# Fitting a helical minibinder to a bacterial DUF2513 protein

The surface this binder covers on its target, a bacterial DUF2513 domain-containing protein, is a patch of strands with loops on either side. The strands offer small and branched hydrophobic side chains beside a lysine. One loop carries an arginine, and the other has a leucine between two aspartates.

Target sequence: MKRDLDLVRKILLAIEAMVNGRVDCDIEIPGFTKDQIGYHVFLMGQAGLLKVVDITDLDSKSPQAAPIHLTWAGHEFLDASKDEGLWSKAKSKVIKPAGGVAFDVLLEWLKAEVKQRIGL

Starting binder, 69 residues: NEEEEIEMFLYYVALELRIIYNWAKRNLKGASPAKKKRVREKVEKQLKEIAEDIKEFEEEIERKRKAAQ

In silico complex, binder last:
Amino acid sequence: MKRDLDLVRKILLAIEAMVNGRVDCDIEIPGFTKDQIGYHVFLMGQAGLLKVVDITDLDSKSPQAAPIHLTWAGHEFLDASKDEGLWSKAKSKVIKPAGGVAFDVLLEWLKAEVKQRIGL
Amino acid sequence: NEEEEIEMFLYYVALELRIIYNWAKRNLKGASPAKKKRVREKVEKQLKEIAEDIKEFEEEIERKRKAAQ
């Protein structure tokens, strides 16, 4: 199954909304299981969007992580994703190439696009 | 400011330690000797990473203090 980019965005939003960026409780997102969220947090840690702790059960085949905070790159990714037109365009660019996701390429593209729109 | 940066860093360290402790406690329940060894190894690795993060944070604070001189 492909990574769910909308879930990625929702996880970043949930962490940003926590008081002073402190992760005080489990993240709950309507329509997604705890296992799906934990798997995406693990992937987001590998992609450098979040600082995470690997909480994969030693007897489990499925990776799981708990979030600590957004990285600088995670903040930039989230900020870029708040522009709905930009986000839609970015999703089509990321999904197109072989069905995979290259977060570093996506992040660089989003940063460049934001700079162009602001006139920097 | 520096005090707020230090407080937030210590908060994140405390959160990491709590998560590691809870994970270790869950994985030790009913664990074989072999699984207990794997738990110890993972905890030791995670604690070493935290120690490296603390050292890096201390160095960053010192760099900012020197830059403010």

The binder's first helix lies across target V53, A66 and I68, while its second meets the stretch from D54 to D59. All structures and outcomes here are computational predictions, not experimental measurements. Each variant is built on, and compared with, the best design so far, called the baseline.

## 1. E16->V

After E16->V, the binder is predicted to bind more loosely. In the first helix, E16 forms a salt bridge with target K51 and rests against V53 and I68. Valine is shorter and uncharged, so it cannot supply that bridge. The variant has no reliable docked structure, and E16 stays.

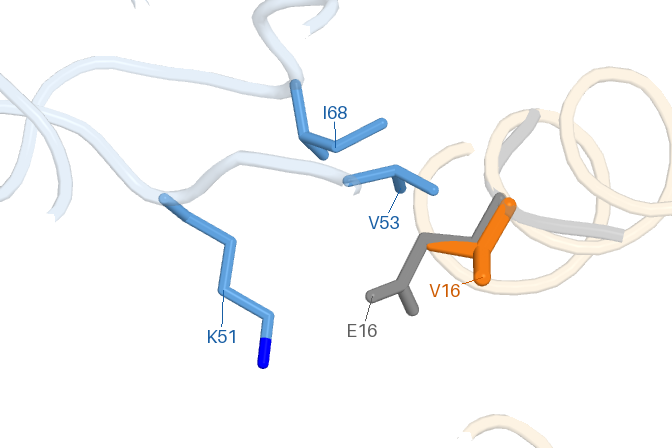
E16->V overlaid on the earlier pose near target K51, V53 and I68, with the old side chain gray, the new one orange and target residues blue. Here and below, any dashes link polar atoms that lie close in one sampled model; a bond that most other predictions lack is treated as absent in the text.

## 2. N1->S

Versus the baseline, the N1->S variant is predicted to be a much stronger binder. Neither residue makes steady contact with the target from this terminal loop. Binder K42 gains a hydrogen bond to the backbone of target D54, but the contacts do not explain so large an effect. S1 joins the baseline.

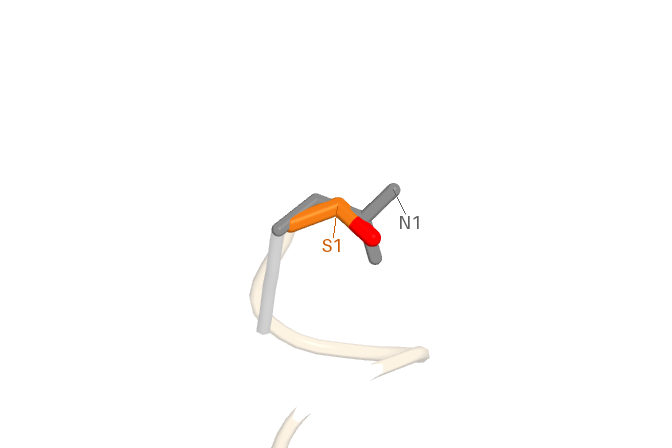
N1->S, with no target residue near enough to draw.

## 3. E16->M

When you put E16->M into the binder, predicted affinity falls sharply. Methionine has the length to reach target V53 and I68, but no charge to offer K51. No dependable pose emerges, which suggests that a flexible hydrophobic chain cannot stand in for the carboxylate.

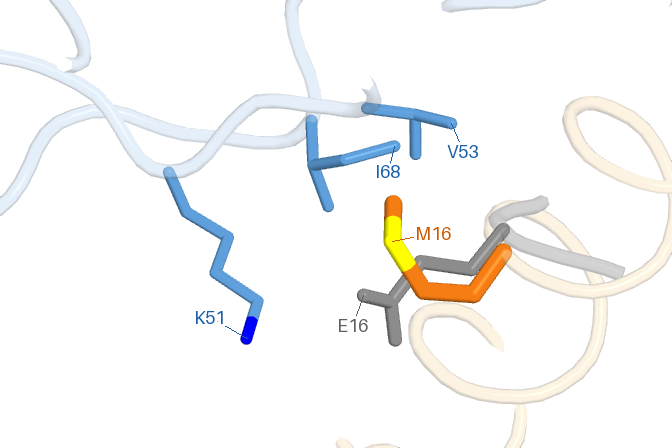
E16->M overlaid on the earlier pose, beside target K51, V53 and I68.

## 4. Y12->M

After Y12->M, the binder is expected to bind far more loosely. The tyrosine, in the first helix, lies against target I68 and H69. Methionine gives up both its ring and its polar tip, but the variant's placement is too uncertain to show which loss matters, if either. Y12 is kept.

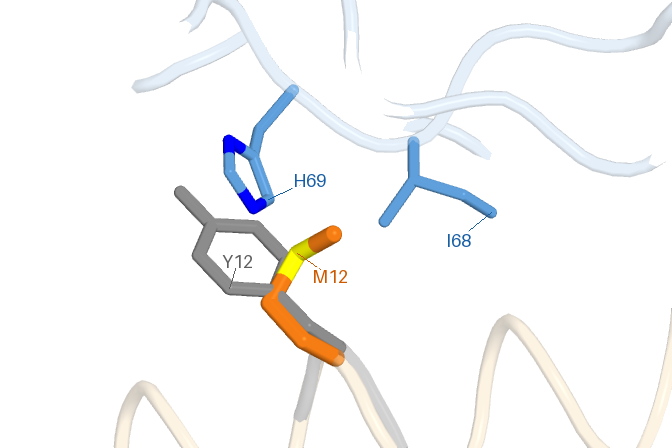
Y12->M overlaid on the earlier pose, beside target I68 and H69.

## 5. V39->A

Against the baseline, the V39->A variant is modelled as the stronger binder. V39, in the second helix, presses on target L58, whereas alanine only grazes it. Binder K42 also moves its hydrogen bond from the backbone of target D54 to that of T56. The smaller side chain may let the helix settle more comfortably against this loop. A39 is carried forward.

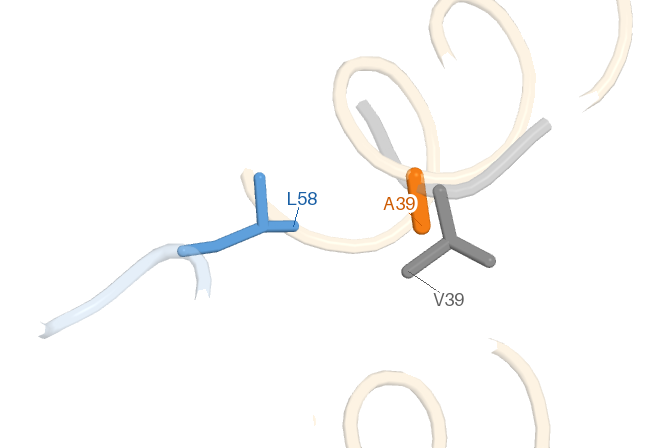
V39->A beside target L58.

## 6. E16->M

With E16->M put into the updated baseline, predicted affinity again drops steeply. The bridge to target K51 is impossible, and the model finds no convincing arrangement for the complex. Having A39 evidently does not compensate for removing the glutamate.

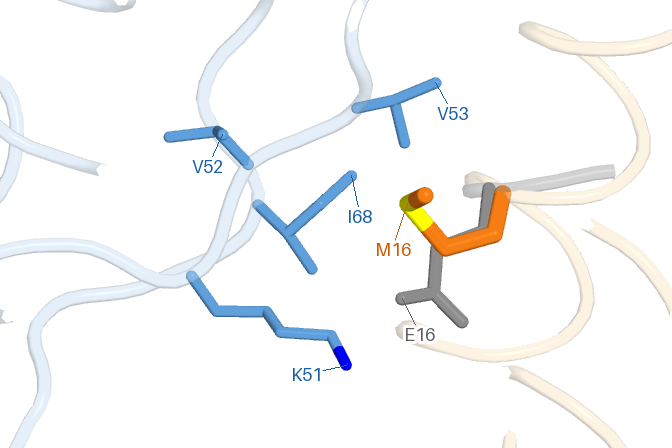
E16->M overlaid on the earlier pose, near target K51, V52, V53 and I68.

## 7. E16->Y

After E16->Y, the binder is predicted to bind much more weakly. Tyrosine could in principle cover target V53 and I68 and hydrogen bond to K51, yet the variant cannot be placed with confidence. A neutral hydroxyl on a bulky ring seems a poor substitute for a negative charge.

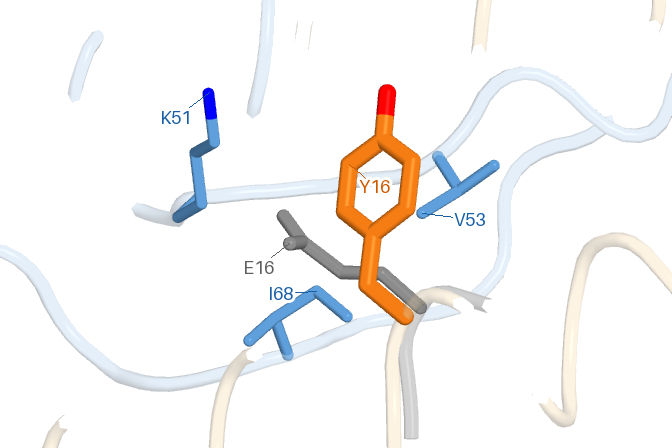
E16->Y beside target K51, V53 and I68.

## 8. Y12->N

Compared with the baseline, the Y12->N variant is expected to be the tighter binder. Asparagine keeps the contact with target I68 and gives up the one with H69, so the aromatic ring is dispensable. Given methionine's result, a compact polar side chain may suit this spot better than a long hydrophobic one. N12 enters the baseline.

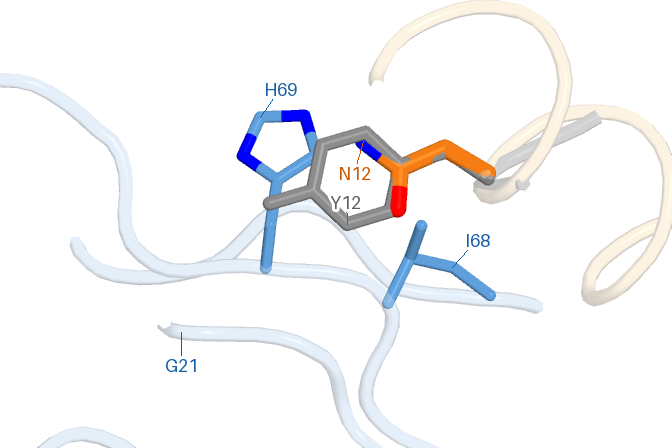
Y12->N near target G21, I68 and H69.

## 9. Y11->I

When you put Y11->I into the binder, expected affinity falls a long way. From the first helix, Y11 leans on target R22 and hydrogen bonds to the backbone of V23. Isoleucine still touches R22 but has no hydroxyl for that bond. The salt bridge from binder R26 to target D57 also disappears, so the tyrosine may help position the whole helix. Y11 stays.

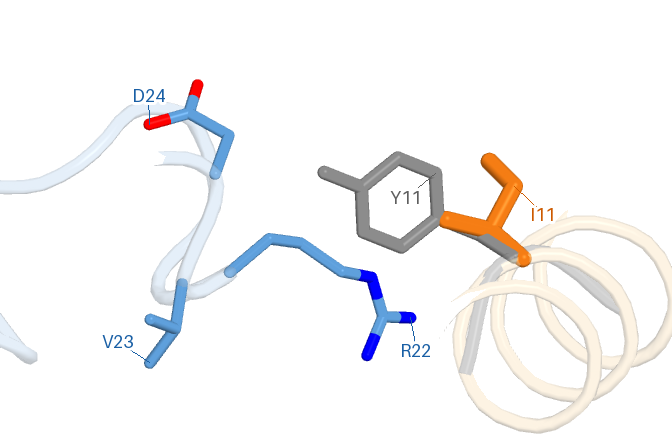
Y11->I near target R22, V23 and D24.

## 10. A39->F

After A39->F, the binder is predicted to bind far less tightly. Despite its size, phenylalanine only brushes target L58, as alanine does, and binder E16 loses its bridge to target K51. The ring may nudge the binder out of register without adding useful packing. Predictions here favor alanine over both larger residues, and it remains.

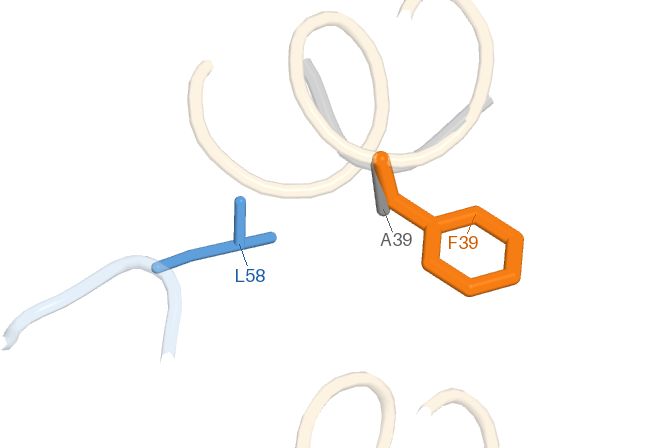
A39->F beside target L58.

## 11. E16->I

Versus the baseline, the E16->I variant is modelled as much the weaker binder. This time there is a pose to inspect: isoleucine keeps the packing against target V53 and I68, but the K51 salt bridge is gone. That points to charge as the missing ingredient, consistent with valine, methionine and tyrosine.

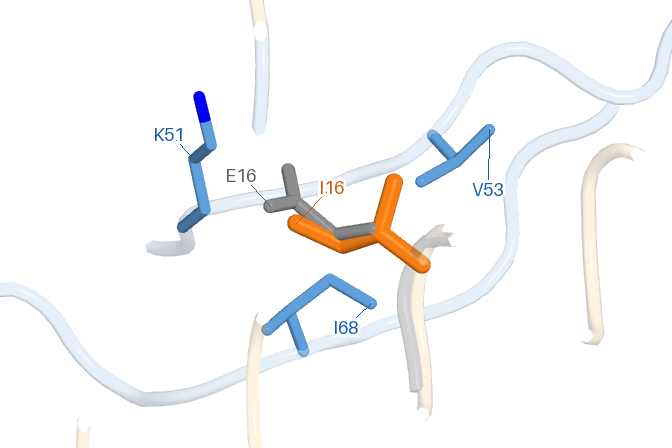
E16->I beside target K51, V53 and I68.

## 12. M8->D

When you put M8->D into the binder, predicted affinity holds about steady. M8, early in the first helix, rests against target R22, and aspartate makes a salt bridge with it instead. The charge pair may simply repay the lost packing and the cost of shedding water. The baseline keeps M8.

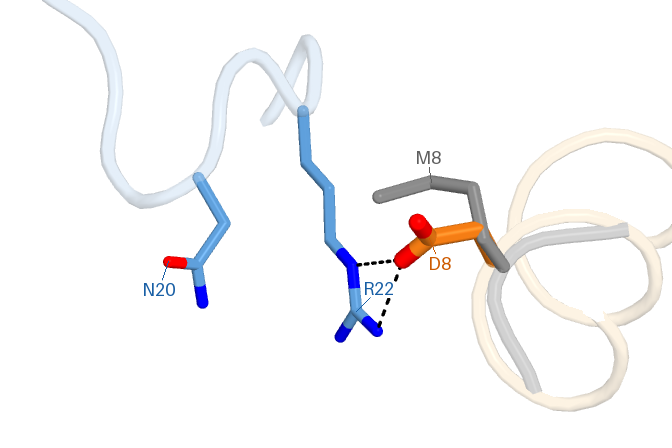
M8->D near target N20 and R22.

## 13. N12->E

After N12->E, the binder is expected to bind more loosely. Glutamate keeps target I68 and reaches H69, as tyrosine did, while binder R26 gains packing against target D57. These additions do not explain the decline. Asparagine is the smallest residue tried here, so the site may prefer a short, neutral side chain. N12 stays.

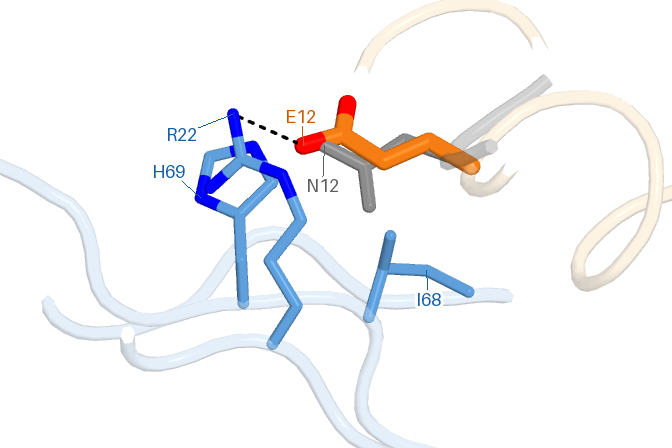
N12->E near target R22, I68 and H69.

## 14. L15->F

Against the baseline, the L15->F variant is predicted to be the weaker binder. Both side chains reach from the first helix to target V23 and I68, but with phenylalanine the neighboring E16 loses its bridge to target K51. The larger ring perhaps shifts the helix enough to separate the charges. L15 is retained.

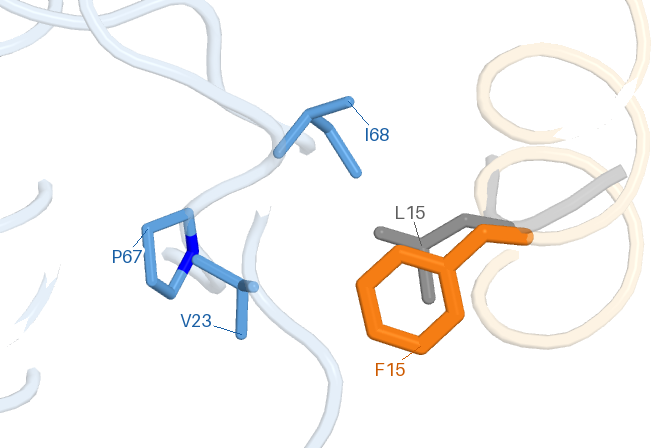
L15->F near target V23, P67 and I68.

## 15. I19->R

With I19->R in the binder, computed affinity falls sharply. I19, in the first helix, sits on target V53 and A66 at the hydrophobic center of the site. Arginine would bring a long, charged side chain into that setting, presumably at a high cost. No trustworthy pose results, and I19 stays.

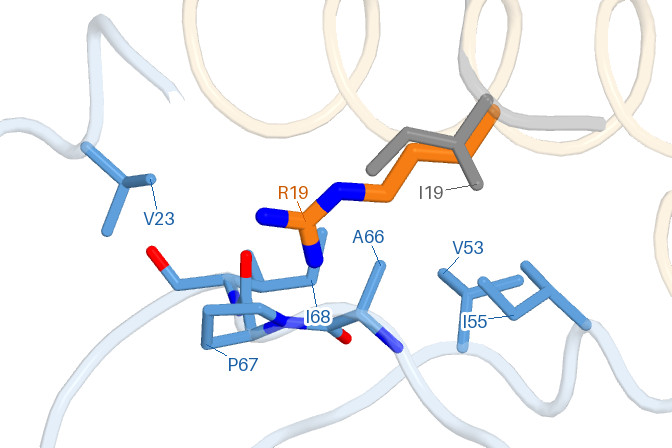
I19->R overlaid on the earlier pose, among target V23, V53, I55, A66, P67 and I68.

## 16. N27->L

After N27->L, the binder is predicted to bind far more loosely. Late in the first helix, N27 touches target L58 and hydrogen bonds to its backbone. Leucine packs against D57 and L58 but cannot make that bond. Binder E16 and R26 also lose their bridges to target K51 and D57, and binder K42 its bond to the T56 backbone. The amide may therefore help align the wider interface, and it is kept.

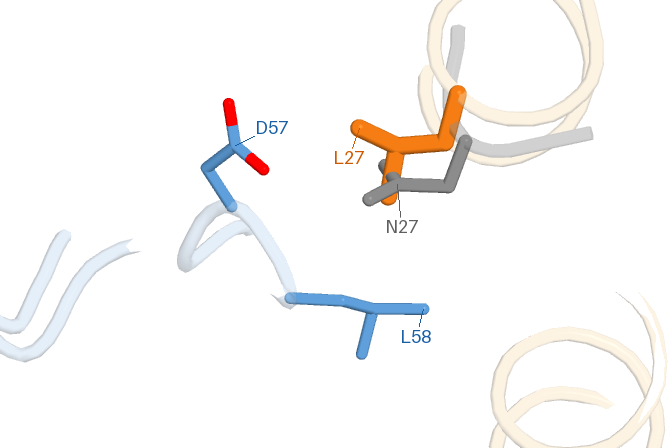
N27->L beside target D57 and L58.

## The final design and what the target wants

The best design overall is variant 8, which combines N1->S, V39->A and Y12->N. It has a confidently modelled interface and is predicted to bind much more strongly than the starting design.

Final sequence: SEEEEIEMFLYNVALELRIIYNWAKRNLKGASPAKKKRAREKVEKQLKEIAEDIKEFEEEIERKRKAAQ

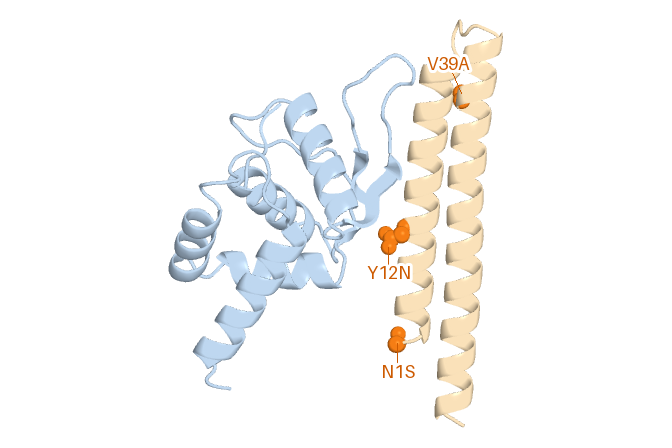
The final complex, with the target pale blue, the binder pale orange and the side chains that differ from the start as orange spheres.

The predictions favor a modestly sized hydrophobic center, with binder L15 against target V23 and I68, and I19 against V53 and A66. Polar contacts appear to hold it in place. The best supported is glutamate at binder position 16, facing target K51. Y11 and N27 add hydrogen bonds to the target backbone at V23 and L58.

Binder W23 covers target I55 and L58, while E7, R26, K35, K42 and D53 pair with target R22, D57, D59, D54 and K51, respectively. These binder positions were never varied, so their importance is untested.

Elsewhere on the binder, the predictions favor small side chains, asparagine at 12 and alanine at 39, and accept methionine or aspartate at 8. Serine at 1 is favored for reasons that remain unclear. The predictions argue against extra bulk at 15 or 39, arginine at 19, and trading the charge or hydrogen bonds at 11, 16 and 27 for hydrophobic packing.